Client: The target is a ferritin-like domain-containing protein from Flavobacteriaceae, and the binder is a 72-residue minibinder.
Target sequence: METYSEKTGSKVNELLARTIDAKKGYEMAFENVKDVSLKSYFDKKVTEREMFADQLKAVIGSLGEDATETEGSMQGSAHRVWMDLKTTFSVDNNEAILEEAIRGEKKAVEDYKEVLNETYLSAQAKNIIESQLSMIQNSLATVKSLEDIN
Starting binder sequence, the first baseline: MTIEELIDEIYDIFEDAVDEGDKEESEKEILKAFKDYYEENGVSPRFIRLFIESMRALNKIFKELERRERRR

A model of the two together, with the target as the first chain:
């Protein structure tokens, strides 16, 4: 049976995997869009998700656990391979990319809420994860707005 | 069946490939999906390109699975 610290570290490592997947997803979006303003937005999101990953690694370390999910998930890797295929053969590249960003951000919101609701966290760790959730919710609203004008 | 529906079916095949880890079965599933599309729609240069790229994509997935297994 896992200790409390091991169980909590495992849950935060799942968020780290999601964050690395999101970072890689935004890198792919950056490379596949041609619009300069969309490229700038996605590049900013890459930096933001890199910051999230660093913060989550610090949370994991404060529990005495190792950050193990630094490559993202295999499911995320396969999803990105499929997205590359889809964007290559799509007529509306920007819409496909924005739709995937919306799906990814919705999943991230769900995962962050689950960790916050179902995992005991120190006050500092909770504040970090809540701040990241708030920023993800803002990103979701922005991506939905960008999809509407595309 | 449209190209978009075929691409969506390929997503499911890739997801199963990650879960099951059986490259030969995944290749058979791709071939079946493309055969079913071909029987309704015929062959085009775009169809051939999509098939080639789908098989290359599957190979990338299994190379990554193998790489992760060696590290674990």
């Amino acid at each position: 049976m896992e200790t409390y610290s091991e169980k909590t570290g495992s849950k935060v490592n799942e968020l780290l995997a999601r964050t690395i997947d999101a970072k890689k997803g935004y890198e792919m979006a950056f490379e596949n869009v041609k619009d300069v303003s969309l490229k700038s937005y996605f590049d900013k999101k890459v930096t933001e998700r890199e910051m999230f990953a660093d913060q989550l690694k610090a949370v994991i370390g404060s529990l005495g656990e190792d950050a193990t999910e630094t490559e993202g998930s295999m499911q995320g890797s396969a999803h990105r391979v499929w997205m590359d295929l889809k964007t290559t053969f799509s007529v509306d590249n920007n819409e496909a990319i924005l739709e995937e960003a919306i799906r990814g951000e919705k999943k991230a919101v769900e995962d962050y809420k689950e960790v916050l609701n179902e995992t005991y966290l120190s006050a500092q760790a909770k504040n970090i994860i809540e701040s990241q959730l708030s920023m993800i919710q803002n990103s979701l609203a922005t991506v939905k707005s960008l999809e509407d004008i595309n | 069946m449209t190209i978009e529906e075929l691409i969506d079916e390929i997503y499911d095949i890739f997801e199963d490939a990650v879960d099951e880890g059986d490259k030969e079965e995944s290749e058979k599933e791709i071939l079946k999906a493309f055969k079913d599309y071909y029987e309704e729609n015929g062959v085009s240069p775009r169809f051939i390109r999509l098939f080639i790229e789908s098989m290359r994509a599957l190979n990338k997935i299994f190379k990554e699975l193998e790489r992760r297994e060696r590290r674990r």
Every structure and every binding effect discussed here is computed; nothing has been measured.
The first variant carries the edit E15L. E15 sits on the binder's first helix and has no steady contact with the target. What happens?

Consultant: Predicted binding is improved, so L15 joins the baseline. The new leucine doesn't steadily touch the target either. The one recorded change is nearby, where the binder's Y11 gains a hydrogen bond to the target's H79. The edit removes a negative charge and adds a greasy side chain, but the contacts don't show why that should help.

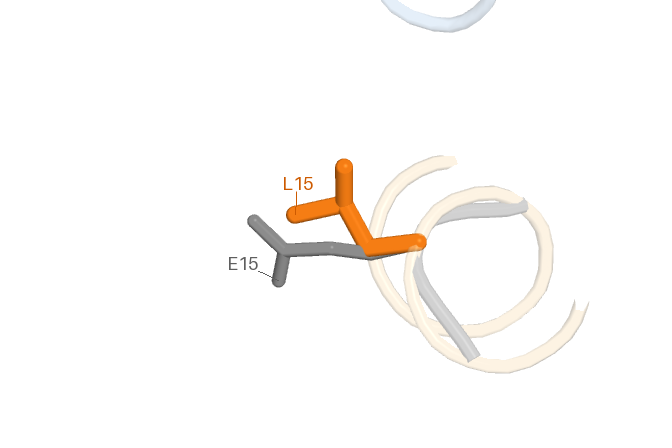
E15L on the binder, with the old side chain in gray and the new one in orange; no target residue, which would be blue, is close enough to be drawn. Dashes in these pictures mark polar contacts in a single prediction; the text follows the consensus of the predictions, so the two can differ.

Client: Next is E53V. E53 is on the binder's third helix, where it rests against the target's F89. How does valine do there?

Consultant: This variant underperforms the baseline in silico, and E53 stays. V53 leans on the target's L85 instead of F89, and the first helix resettles. The binder's I7 loses both its backbone hydrogen bond to W82 and its packing there, moving to L85, while I10 lets go of L85. In partial exchange, D8 hydrogen-bonds to W82 and Y11 reaches A78. The losses around W82 may outweigh the gains, though that is an inference.

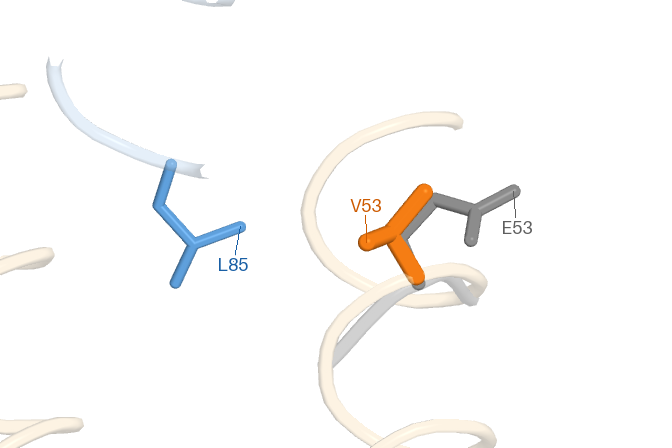
E53V, with the old binder laid onto the new pose and the target's L85 drawn.

Client: Now E64I, also on the third helix. The baseline's E64 packs against the target's M74, but it also sits near the target's E71, a like charge. What does isoleucine do?

Consultant: Predicted affinity falls by a large margin, and the edit is dropped. The model doesn't settle on a trustworthy placement for this variant, so there are no new contacts to interpret. Removing a negative charge that faces another one sounds helpful on paper, and the contacts don't explain why it isn't here.

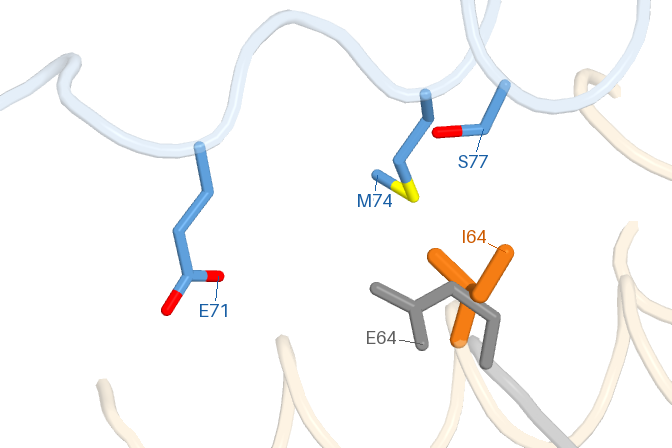
E64I, with the target's E71, M74 and S77 drawn.

Client: Then a double variant, R46K with E53K, both on the third helix. R46 hydrogen-bonds to the backbone of the target's F89 and packs on that residue, which E53 also touches. What is the effect of two lysines?

Consultant: The pair is predicted to weaken binding severely, so the baseline keeps R46 and E53. Again the predicted pose is too uncertain to read contacts from. R46K preserves the positive charge while E53K reverses a negative one, which makes the second edit the more drastic chemically. Still, the two were made together, and this variant can't say which is to blame.

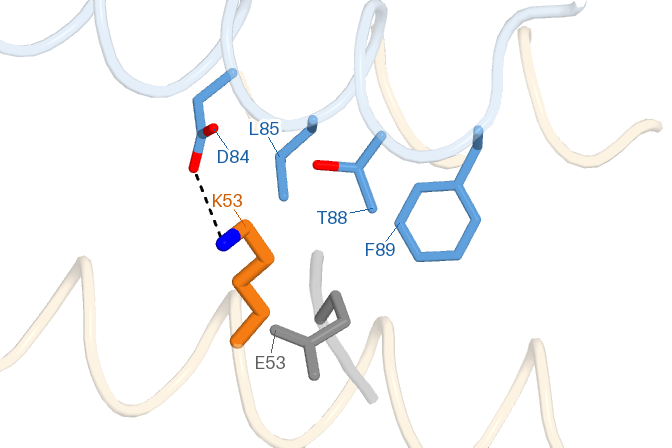
E53K, with the target's D84, L85, T88 and F89 drawn.

Client: R49E reverses a charge on the same helix. R49 packs on the target's F89. Does the reversal matter?

Consultant: Predicted binding is essentially unchanged, and R49 remains in the baseline. E49 still packs on F89. A likely reading is that this spot depends on contact with the phenylalanine more than on the sign of the charge.

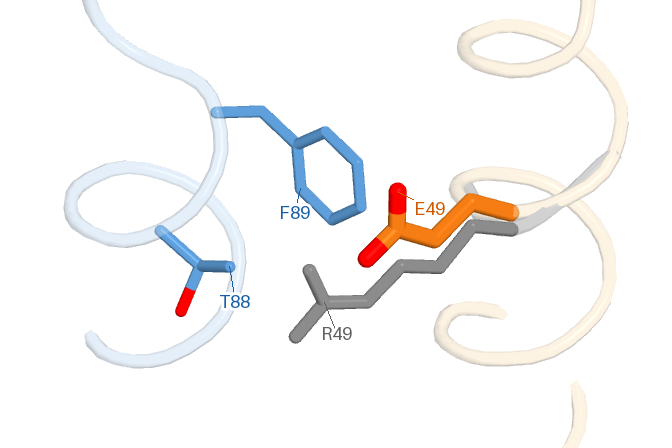
R49E, with the target's T88 and F89 drawn.

Client: Back to the first helix for Y11H. In the baseline, Y11 hydrogen-bonds to the target's H79 and packs on both H79 and W82. Can histidine stand in for it?

Consultant: It performs about as well in silico, with no gain to carry forward. H11 keeps the hydrogen bond to H79 and the packing on W82, though not the packing on H79. Elsewhere, the binder's D19 picks up a hydrogen bond to the target's Q75. Histidine is also aromatic and polar, which probably explains why so little changes.

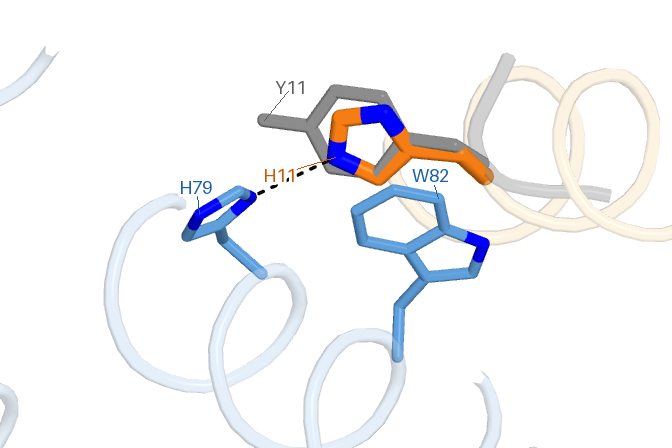
Y11H, with the target's H79 and W82 drawn.

Client: The next edit is I7F. I7 is on the first helix, packs on the target's W82 and K86, and makes a hydrogen bond to W82 through its own backbone. What does a phenylalanine bring?

Consultant: Predicted affinity falls, and I7 stays. F7 keeps the backbone hydrogen bond and packs on the target's L85, K86 and F89, but no longer on W82. Its neighbors shift too: I10 moves from L85 to W82, F14 takes up L85, L50 gives up L85, and R68 loses its hydrogen bond to S77. The ring is bulkier than isoleucine, so crowding is a plausible cause.

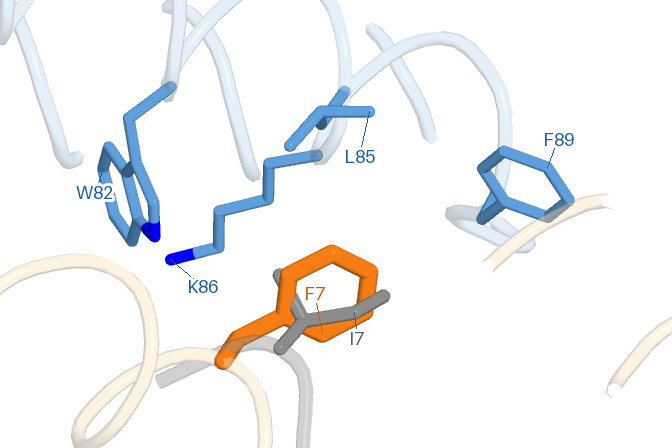
I7F, with the target's W82, L85, K86 and F89 drawn.

Client: What about L31A? L31 is on the binder's second helix, with no steady contact to the target.

Consultant: There is no meaningful change in predicted binding, so L31 is kept. A31 has no steady target contact either. With both residues away from the interface, a flat result is unsurprising.

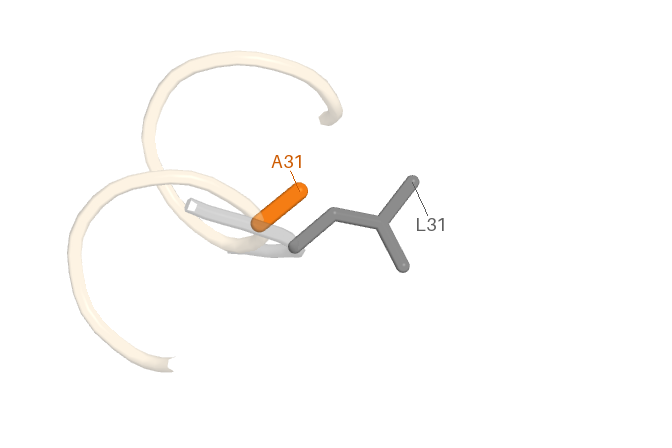
L31A, with no target residue close enough to be drawn.

Client: And S44T, in a loop of the binder? S44 has no steady target contact.

Consultant: Predicted affinity again holds level, and the baseline stands. T44 makes no steady contact itself, although the binder's L15 now packs on the target's Q75. Serine and threonine are both small and polar, so this is a mild edit in a place that seems to tolerate it.

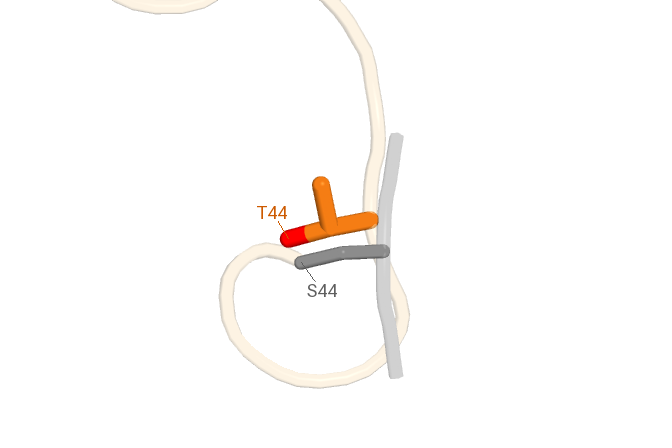
S44T, with no target residue close enough to be drawn.

Client: Position 53 comes up again with E53Y. The baseline's E53 still packs on the target's F89. Does an aromatic ring suit that neighbor?

Consultant: It is predicted to weaken binding by a wide margin, and E53 stays. No reliable pose emerges, so any stacking of Y53 on F89 remains a guess. Tyrosine is much larger than glutamate and carries no charge. Either difference could matter, but the contacts don't separate them.

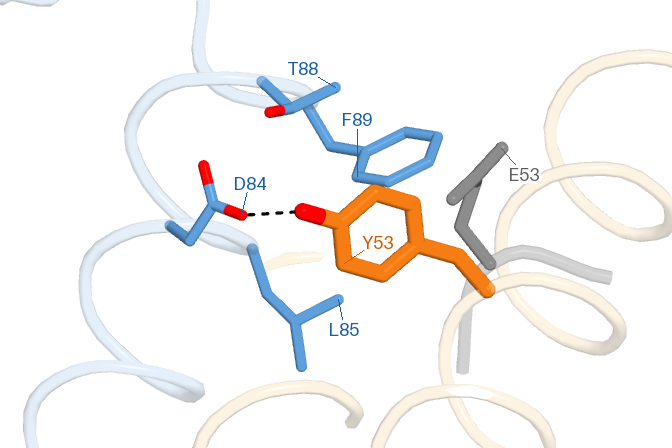
E53Y, with the target's D84, L85, T88 and F89 drawn.

Client: Position 11 returns as well, with Y11I. Y11 has its hydrogen bond to the target's H79 and its packing on H79 and W82. What if the side chain is purely aliphatic?

Consultant: The variant falls far below the baseline in silico, and Y11 is retained. The prediction offers no dependable placement for I11. Isoleucine has neither an aromatic ring nor a side-chain group able to hydrogen-bond. Histidine has both and held level here, so losing one or both is the likely problem.

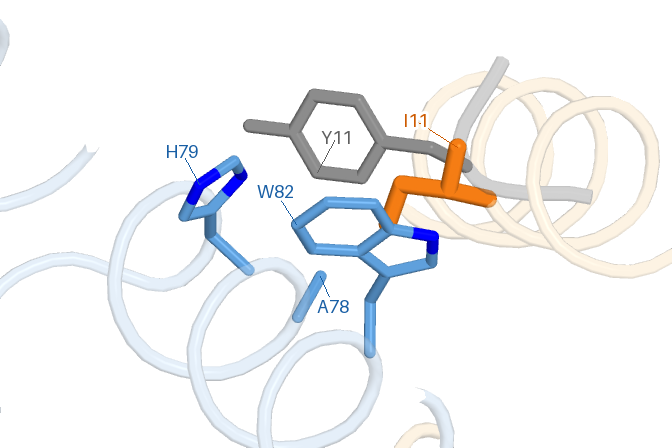
Y11I, with the target's A78, H79 and W82 drawn.

Client: Now L50F on the third helix. L50 packs on the target's L85 and F89.

Consultant: Predicted binding is reduced, so the leucine remains. F50 keeps F89 but loses L85, which the binder's F14 now touches instead. The larger ring may simply fit less well between the two proteins.

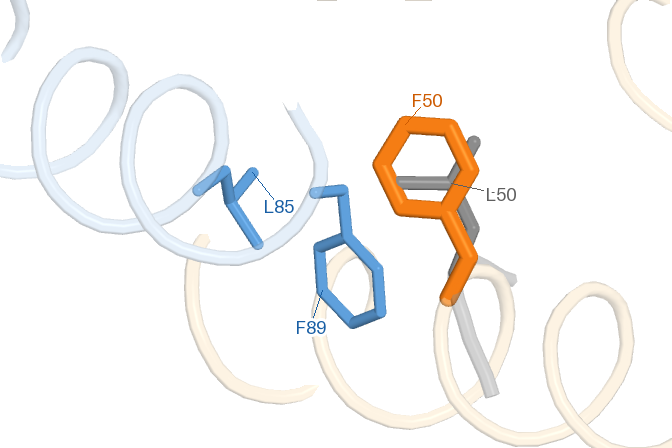
L50F, with the target's L85 and F89 drawn.

Client: Another double variant: V18R on the first helix and S54W on the third. V18 packs on the target's M74 and Q75, while S54 only grazes L85. How do they fare together?

Consultant: Together they are predicted to weaken binding drastically, and neither is carried forward. The model can't place this variant with any certainty. V18R puts a long, charged side chain where a small greasy one sat against M74, and S54W adds a great deal of bulk. Either could be harmful, and the result doesn't tell them apart.

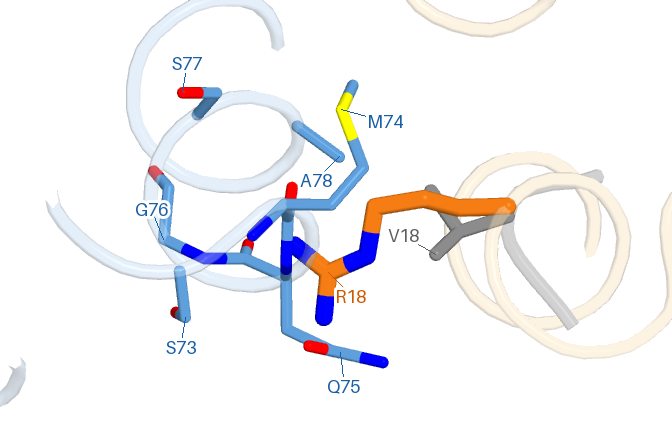
V18R, with the variant laid onto the earlier design's pose and the target's S73, M74, Q75, G76, S77 and A78 drawn.

Client: E64D keeps the charge at position 64 but shortens the side chain. E64 packs on the target's M74, near the like-charged E71. Is that a safe edit?

Consultant: Not according to the model: the variant underperforms the baseline, and E64 stays. D64 still packs on M74, still sits near E71, and even gains a hydrogen bond to the target's S77. The listed contacts therefore don't account for the drop. The shorter reach of aspartate is one possible factor.

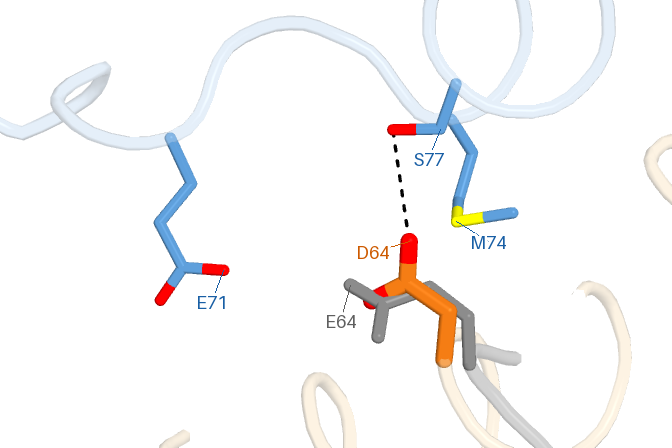
E64D, with the target's E71, M74 and S77 drawn.

Client: R46E takes position 46 on its own. R46 hydrogen-bonds to the backbone of the target's F89 and packs on it. What does a negative side chain do there?

Consultant: This variant outperforms the baseline in silico, and E46 is carried forward. E46 still packs on F89 but gives up the hydrogen bond. Losing a contact while gaining predicted affinity is a puzzle that the contacts don't resolve. They do suggest that the hydrogen bond isn't essential.

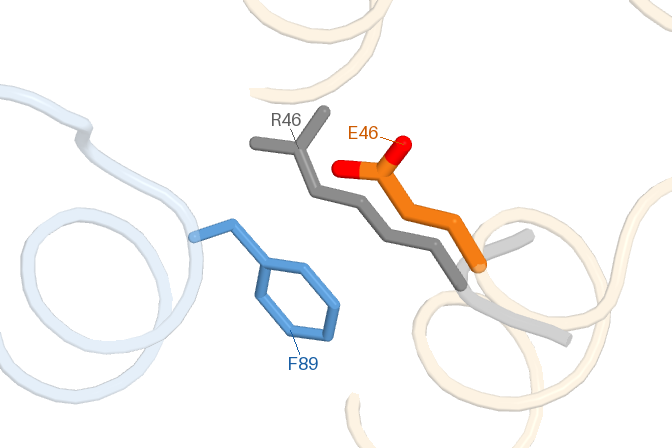
R46E, with the target's F89 drawn.

Client: On that new baseline comes D8E. D8 is on the first helix and makes only slight contact with the target's W82 and K86. Does one extra carbon count for anything?

Consultant: It is predicted to strengthen binding, and E8 enters the baseline. E8 packs on W82 and forms salt bridges with the target's K86 and R103, despite sitting close to the like-charged E100. L15 now packs on Q75, and D19 hydrogen-bonds to it. Two hydrogen bonds disappear: Y11 to H79, and R68 to the backbone of E71. The likely benefit is reach, since the longer acid meets positive charges that aspartate didn't engage.

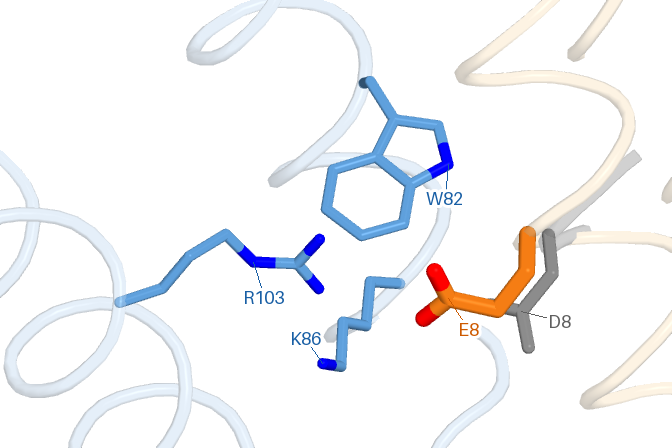
D8E, with the target's W82, K86 and R103 drawn.

Client: Next, E4R and I7L together, both on the first helix. E4 has no steady target contact. I7 packs on the target's W82, K86 and F89, with its backbone hydrogen bond to W82. What is the verdict?

Consultant: Predicted affinity rises, and both edits are kept. R4 forms a salt bridge with the target's E99, a sensible pairing of opposite charges. L7 keeps the backbone hydrogen bond and packs on L85 and K86. E8 loses its salt bridge to K86 but retains the one to R103. Since the edits arrived together, the gain can't be assigned to either.

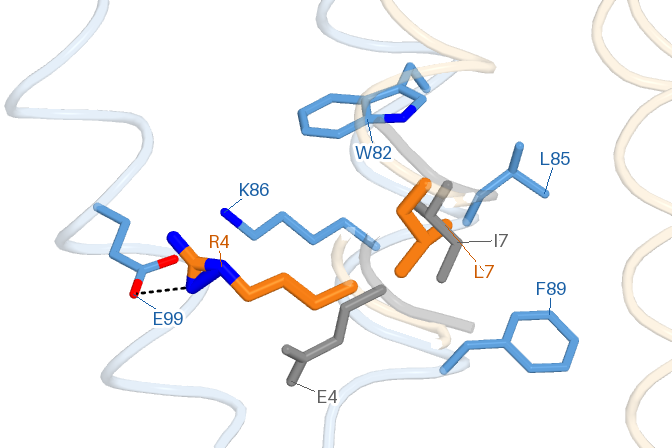
I7L and E4R, with the target's W82, L85, K86, F89 and E99 drawn.

Client: So which design ends up as the overall best?

Consultant: That last variant, carrying E4R, I7L, D8E, E15L and R46E. It is predicted to bind far better than the starting design, with a confidently modelled interface.
Final binder sequence: MTIRELLEEIYDIFLDAVDEGDKEESEKEILKAFKDYYEENGVSPEFIRLFIESMRALNKIFKELERRERRR

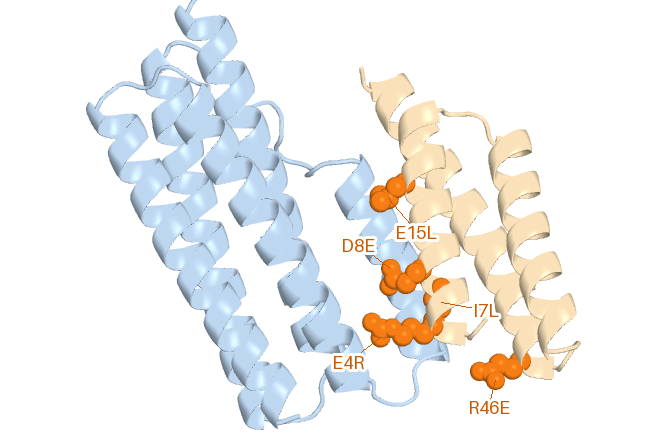
The whole final complex, with the target in pale blue, the binder in pale orange, and the side chains that differ from the start as orange spheres.

Client: What does this target want from a binder?

Consultant: On the first helix, the predictions favor a medium-sized aliphatic residue at position 7, beside the target's W82, L85 and K86. Leucine is in the best design and isoleucine served before it, while phenylalanine did worse. Position 11 favors an aromatic, polar side chain against H79 and W82; its hydrogen bond to H79 seems dispensable, as the best design lacks it. Position 8 favors glutamate, long enough to reach R103. Arginine at position 4 can pair with E99, though its own contribution is untested. V18 packs on M74 and Q75, and replacing it with arginine is suspect, but only from a double edit.

On the third helix, the predictions favor leucine at 50 and glutamate at 53 and 64, even where the contacts don't say why. Near F89, position 49 accepts either charge, and 46 does better with glutamate than arginine. R67 and R71 form salt bridges with E71, R68 hydrogen-bonds to S77 and the backbone of G72, and I61 and L65 supply greasy contact with A78, V81 and M74. Those five were never varied, so their importance is inferred from the modelled contacts alone.

What to avoid, on these predictions, is extra bulk at 7, 50 or 53, an aliphatic residue at 11 or 64, and any assumption that more contacts mean tighter binding. E64D gained a hydrogen bond and fared worse; R46E lost one and fared better.